# Mutations in a nanobody directed at UPF0125 protein H0T80_00200

The target's only histidine lay within the binding site, among aliphatic side chains and several acidic ones. The target was UPF0125 protein H0T80_00200 from a Betaproteobacteria bacterium, and the binder was a 122-residue nanobody. All structures and binding effects were computed rather than measured, and may be mistaken.

Target sequence: MIAETLAATVAYAAPGIEELVAVTLPVNATVGQAVAKSGLVERLKLHDQELEVAIFGQRARLDTPLANGDRIELTRALLADPKDVRRARARRSG

Starting nanobody: EVQLQASGGGLVQAGGSLRLSCAASGSNVFAGPAAWYRQSPGKERELVAKSLAGITKYADSVKGRFTISNDAAKNTVDLQMNSLKPEDTAVYYCNAGPPIRISFRPTPDDVWGQGTQVTVSS

The predicted pose of the binder on its target:
Amino acid sequence: MIAETLAATVAYAAPGIEELVAVTLPVNATVGQAVAKSGLVERLKLHDQELEVAIFGQRARLDTPLANGDRIELTRALLADPKDVRRARARRSG
Amino acid sequence: EVQLQASGGGLVQAGGSLRLSCAASGSNVFAGPAAWYRQSPGKERELVAKSLAGITKYADSVKGRFTISNDAAKNTVDLQMNSLKPEDTAVYYCNAGPPIRISFRPTPDDVWGQGTQVTVSS
Repeated sequence: MIAETLAATVAYAAPGIEELVAVTLPVNATVGQAVAKSGLVERLKLHDQELEVAIFGQRARLDTPLANGDRIELTRALLADPKDVRRARARRSG
Repeated sequence: EVQLQASGGGLVQAGGSLRLSCAASGSNVFAGPAAWYRQSPGKERELVAKSLAGITKYADSVKGRFTISNDAAKNTVDLQMNSLKPEDTAVYYCNAGPPIRISFRPTPDDVWGQGTQVTVSS
């Protein structure tokens, strides 16, 4: 099978706002490209917000490759605590 | 370790053009948010343009004249500046944010380049 495109859904929900946008993208597209294609940031004027992205409830990076049928969820970002990141790295290192 | 290196500044007459370029060393930071900021003497640093996987935001004062573009394969972000005005005179700084957020404001986790001076004479 020659895979040409994939379909994904980008969702945003906040009090009084629920948006769900289907997008079609090339097979090697990323989470960030899906968000951009959805137009939600521009349409909902979210430029001043900090948003995290998740796929099926699991936090994702903007450069994460998409799979067909992925639902990308835009949520308000909780500020990452640098101490938590350093502690996690220290525990893993040793 | 990520380092950003900005270049392309200089002296140009009003109405002219310049292209700024920012190269990242180390990891692929320009898969995440990439931006250009500027700072004039006596003023706060302000956003000029930001790109976030194809989502762009421009300061109102530069819309239609400046274009941000990033090339994740080259790990660079450029700012094409056309129709330059004396008011565009500033030190321009490139900026990269972590690829885990959609954010159009700088955060403590951002990486900054050294500034490059742009001077527009009338």

Numbering is sequential along each chain, not by an antibody scheme. In the starting model, the binder's CDR1 loop touched target Asp63, CDR2 rested against a helical surface, and CDR3 made backbone hydrogen bonds to target Leu51 and Leu62. Each step mutated the best design so far, called the reference, and was compared with it.

Step 1. The binder bearing Leu52Ser and Thr107Ser was predicted to perform like the reference, which was retained. Binder Leu52 in CDR2 had only grazed target Leu62, as Thr107 in CDR3 had grazed target Glu50, and neither serine held a steady contact. New CDR3 contacts with target Arg61 and Val53 brought no evident net benefit.

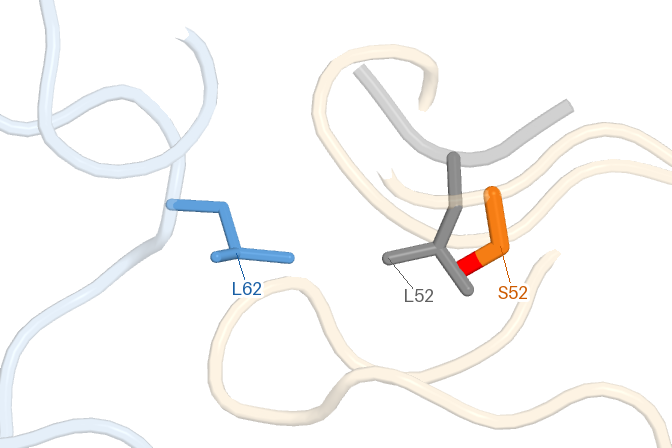
Leu52Ser beside target Leu62, with the old side chain gray, the new one orange and the target blue. Throughout, dashed lines are the polar contacts of just the one model drawn; the discussion ignores those that don't recur across predictions.

Step 2. Leu52Phe probably made a worse binder, according to the prediction, and was dropped. The leucine had made marginal contact with target Leu62, whereas the phenylalanine variant could not be placed reliably on the target, leaving the cause unclear.

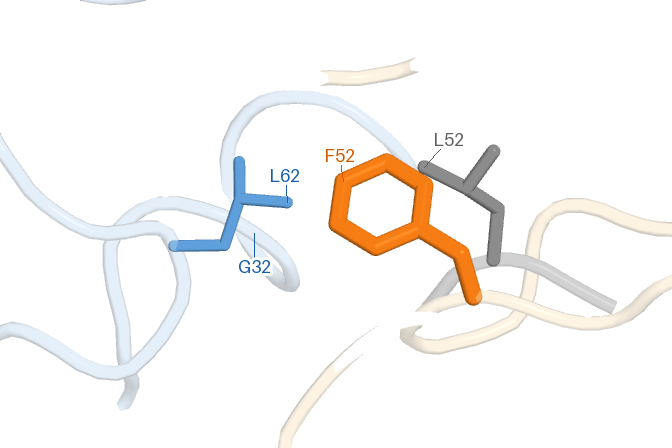
Leu52Phe with target Gly32 and Leu62.

Step 3. Swapping in Phe104Ser in CDR3 was expected to weaken binding, and the reference stood. The phenylalanine had rested against target His47, and with serine no dependable complex emerged. A small polar group may have been unable to replace that ring contact.

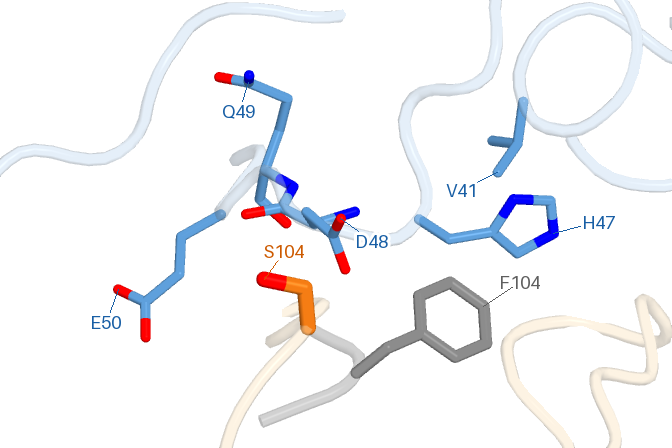
Phe104Ser laid onto the earlier pose, near target Val41, His47 and Glu50.

Step 4. The binder bearing Phe104Thr underperformed the reference in the prediction. As with serine, its position on the target was uncertain. Threonine's extra methyl group was apparently no substitute for an aromatic ring against target His47, so binder Phe104 stayed.

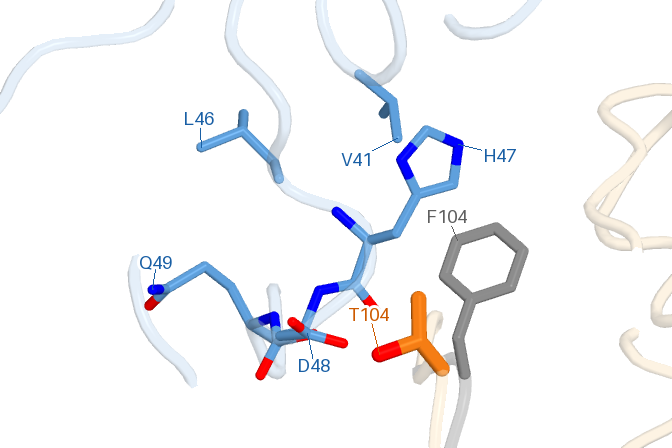
Phe104Thr laid onto the earlier pose, near target Val41, Leu46 and His47.

Step 5. Leu52Phe with Ala53Phe gave what was predicted to be a far better binder, which became the reference. Binder Ala53 had contacted only target Gly32, but Phe53 also reached Val35, Ala36, Val41 and Leu62. Binder position 52 went from brushing target Leu62 to lying against Val41 and His47. Elsewhere, binder Ser27 gained a hydrogen bond to target Asp63. Since Leu52Phe alone had fared worse, filling this hydrophobic patch with Phe53 probably made the difference, although Ala53Phe was never tested without Phe52.

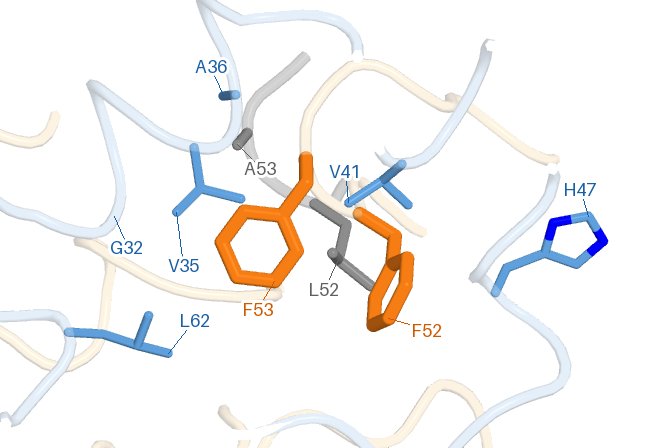
Ala53Phe and Leu52Phe with target Gly32, Val35, Ala36, Val41, His47 and Leu62, the old binder laid onto the new pose.

Step 6. Introducing Pro99Gly in CDR3 strengthened predicted binding, and the mutation was carried forward. Glycine gave up the proline's packing against target Arg61 but kept the backbone hydrogen bond to target Leu62. CDR1 gained contacts with target Gln33, Leu62 and Asp63, while binder Phe104 loosened from target His47. A more flexible backbone may have let the loops settle better.

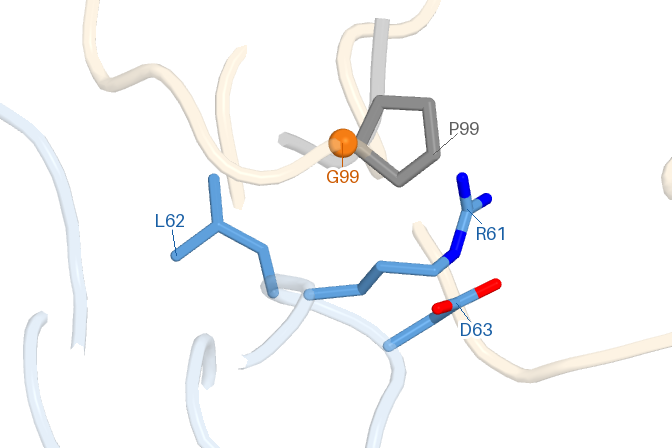
Pro99Gly with target Arg61, Leu62 and Asp63.

Step 7. The binder bearing Ile100Asn was computed to fall far short of the reference and was discarded. In CDR3, Ile100 had lain against target Ala60 and Arg61 and made a backbone hydrogen bond to target Val53. Asparagine only skimmed target Glu52, Ala60 and Arg61. The branched, strand-favoring isoleucine may have helped hold the backbone in register.

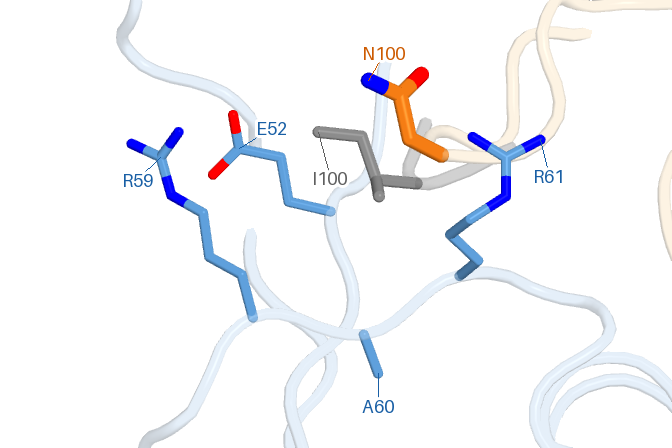
Ile100Asn with target Glu52, Arg59, Ala60 and Arg61.

Step 8. Ser103Leu with Phe104Leu was modelled as a probably worse binder, and neither was kept. Binder Leu103 replaced the serine's hydrogen bond to target Glu50 with simple packing, while position 104 remained at the fringe of target His47. Binder Ser27 also lost its hydrogen bond to target Asp63. These polar losses could explain the result, but the mutations were not separated.

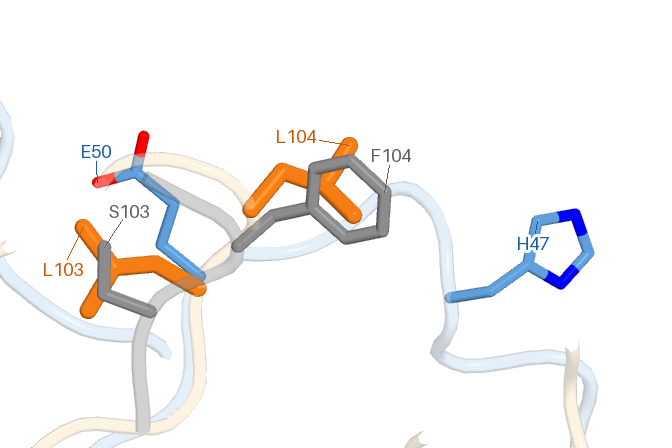
Ser103Leu and Phe104Leu with target His47 and Glu50, the old binder laid onto the new pose.

Step 9. Swapping in Pro98Lys in CDR3 left predicted binding about the same, and the reference was unchanged. Lysine preserved the backbone hydrogen bond to target Leu62 and the packing against target Asp63, though not the backbone bond to Asp63. Its positive charge formed no salt bridge with that aspartate.

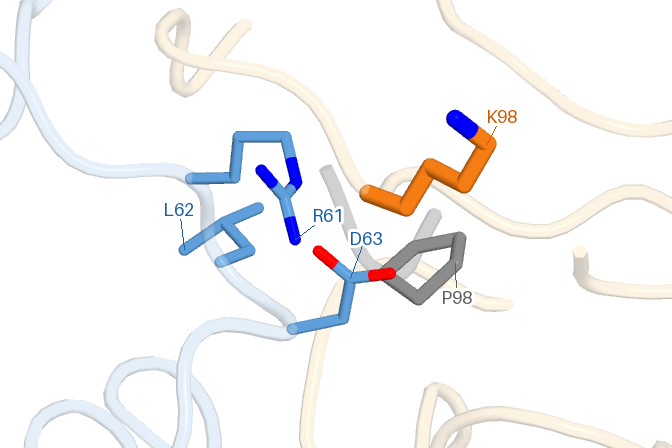
Pro98Lys with target Arg61, Leu62 and Asp63.

Step 10. The binder bearing Ser27His in CDR1 was predicted to underperform the reference and was set aside. Serine had nestled against target Asp63 and hydrogen-bonded to it, whereas histidine leaned on target Arg61 instead. A compact hydroxyl probably suited the carboxylate better than a bulky ring did.

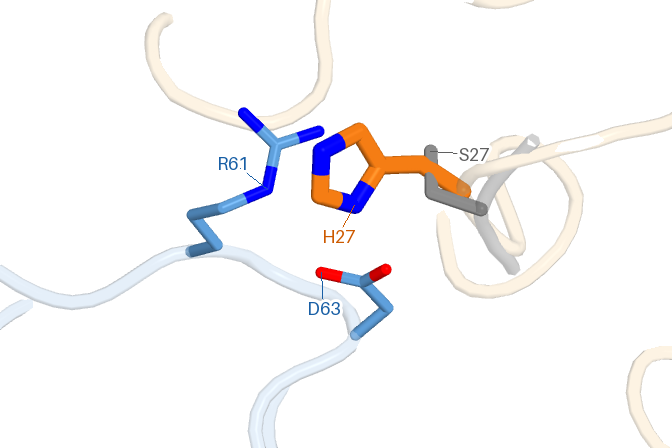
Ser27His with target Arg61 and Asp63, the old binder laid onto the new pose.

Step 11. Phe53Tyr yielded a far worse binder in the prediction, so phenylalanine remained. Tyrosine kept contact with target Gly32 and Ala36 and added Gln33, but lost Val35, Val41 and Leu62 as the binder shifted. The hydrophobic patch probably offered neither room nor a polar partner for the added hydroxyl.

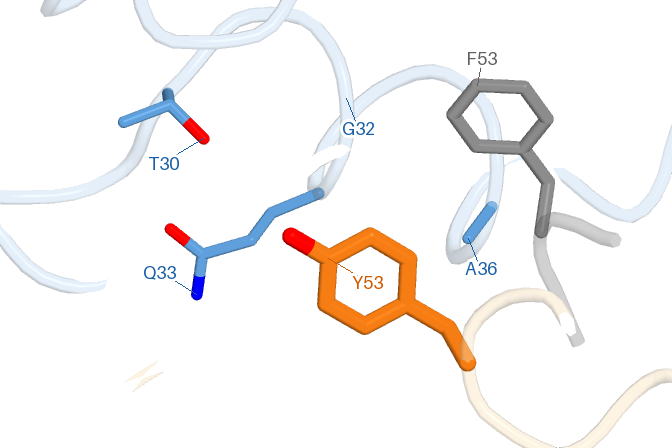
Phe53Tyr with target Thr30, Gly32, Gln33 and Ala36, the old binder laid onto the new pose.

Step 12. Introducing Arg101Asp in CDR3 was expected to weaken binding greatly, and it was rejected. Arginine had formed a salt bridge with target Glu52 and touched target Ala77. The aspartate variant had no reliable docking arrangement, plausibly because it brought negative charge toward target Glu50 and Glu52.

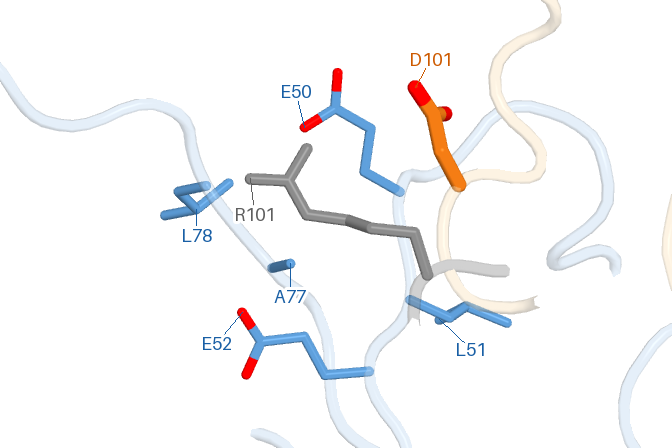
Arg101Asp with target Glu50, Glu52 and Ala77.

Step 13. The binder bearing Pro33Met in CDR1 trailed the reference by a wide predicted margin and was dropped. Both side chains contacted target Leu62, but with methionine, binder Pro98 lost its backbone hydrogen bonds to target Leu62 and Asp63. The longer side chain may have disturbed the seating of CDR3.

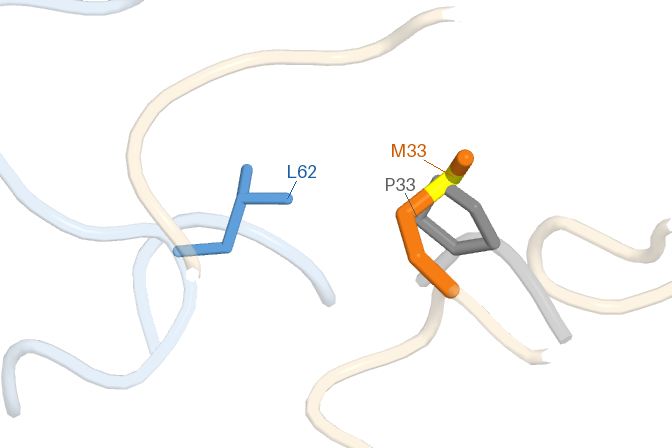
Pro33Met with target Leu62.

Step 14. Ile100Tyr was computed to make a far worse binder and was not adopted. Like asparagine, tyrosine lost the backbone bond to target Val53 and made only glancing contact with Glu52, Ala60 and Arg61. New CDR1 hydrogen bonds did not compensate. Together, the variants suggested that this position needed isoleucine's aliphatic shape more than polarity or bulk.

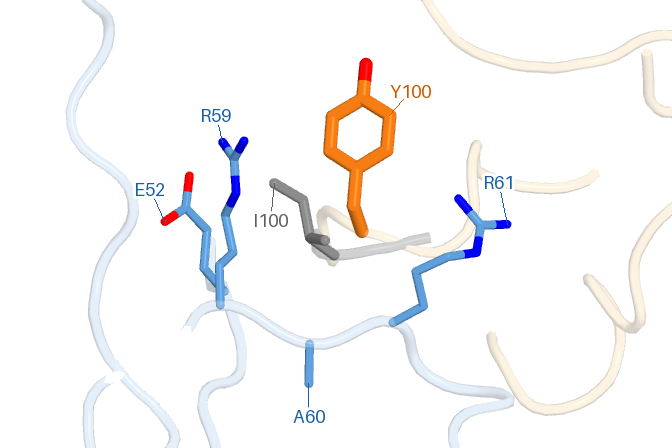
Ile100Tyr with target Glu52, Arg59, Ala60 and Arg61.

Step 15. Swapping in Ala31Gly in CDR1 gave stronger predicted binding and a new reference. Alanine had rested on target Gln33, while glycine only brushed Gly32, Gln33 and Ala36. Binder Asn28 gained contact with target Thr30, so removing the methyl group may have let the loop fit better as a whole.

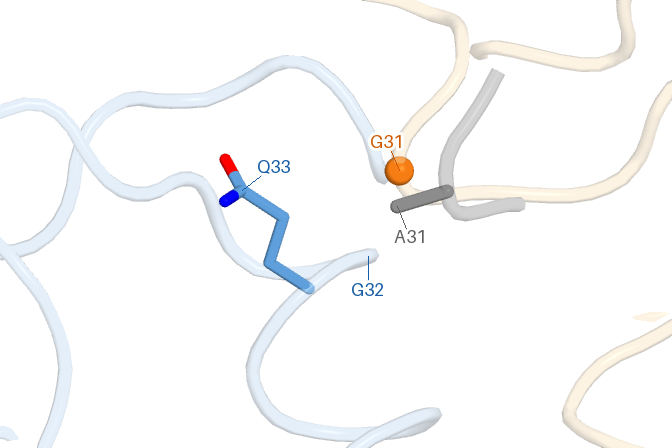
Ala31Gly with target Gly32 and Gln33.

Step 16. The binder bearing Gly99Arg was predicted to perform far below the reference, and glycine was kept. Its backbone had bonded to target Leu62, but the arginine variant gave no trustworthy complex. A long, positive side chain may have been crowded or repelled near target Arg61.

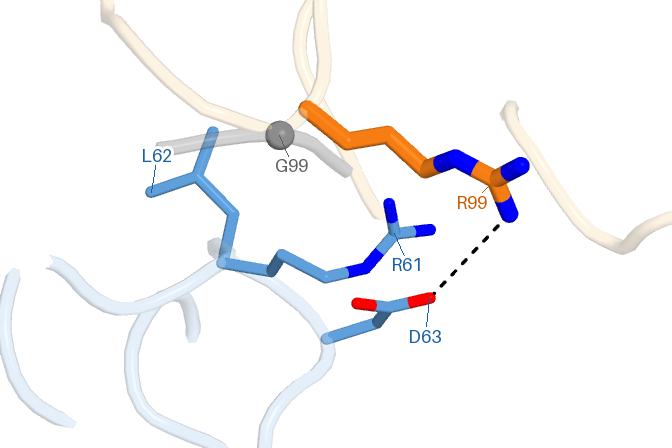
Gly99Arg with target Arg61, Leu62 and Asp63.

Step 17. Asn28Thr with Phe104Tyr was modelled as a far worse binder and was discarded. Binder position 28 traded its packing on target Thr30 for a faint contact with Asp63, although Tyr104 met target His47 more fully than phenylalanine had. Binder Ile100 lost its backbone bond to target Val53, and binder Ile102 its packing there. Neither mutation could be blamed individually.

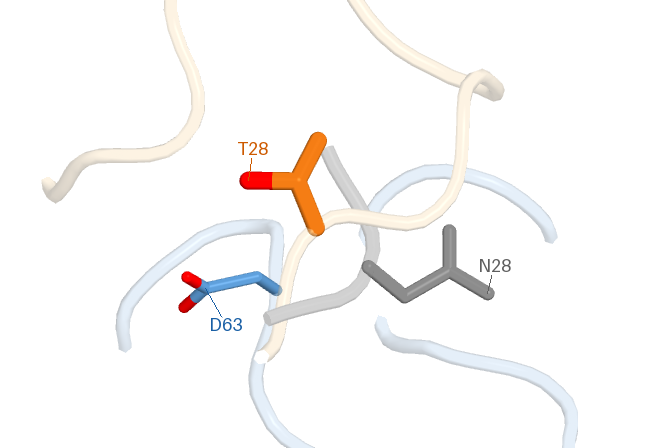
Asn28Thr with target Asp63, the old binder laid onto the new pose.

The best design overall came from step 15. It carried Ala31Gly, Leu52Phe, Ala53Phe and Pro99Gly, had a confidently modelled interface, and was predicted to bind far better than the starting nanobody.

Final nanobody: EVQLQASGGGLVQAGGSLRLSCAASGSNVFGGPAAWYRQSPGKERELVAKSFFGITKYADSVKGRFTISNDAAKNTVDLQMNSLKPEDTAVYYCNAGPGIRISFRPTPDDVWGQGTQVTVSS

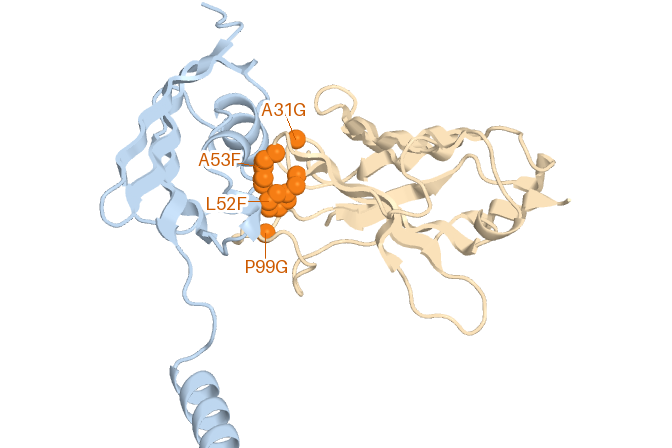
The final complex, with the target pale blue, the binder pale orange and side chains that differ from the start as orange spheres.

Against this target, the predictions favored hydrophobic filling by CDR2 combined with backbone pairing by CDR3. Binder Phe53 covered the patch around target Val35, Val41 and Leu62, with binder Phe52 and Ile55 alongside. Binder residues 98 to 100 and 102 supplied the backbone hydrogen bonds, with isoleucine preferred at 100 and the unvaried Ile102 adding aliphatic packing. The target's acidic residues were matched by binder Arg101 at Glu52, Ser27 at Asp63 and Ser103 at Glu50. Glycine was favored at binder positions 31 and 99, proline at 33 and phenylalanine at 104, while 98 tolerated lysine. The predictions argued against Phe52 without Phe53, a ring hydroxyl at 53, a negative charge at 101, asparagine or tyrosine at 100, small polar residues at 104, and added bulk at 27, 33 or 99.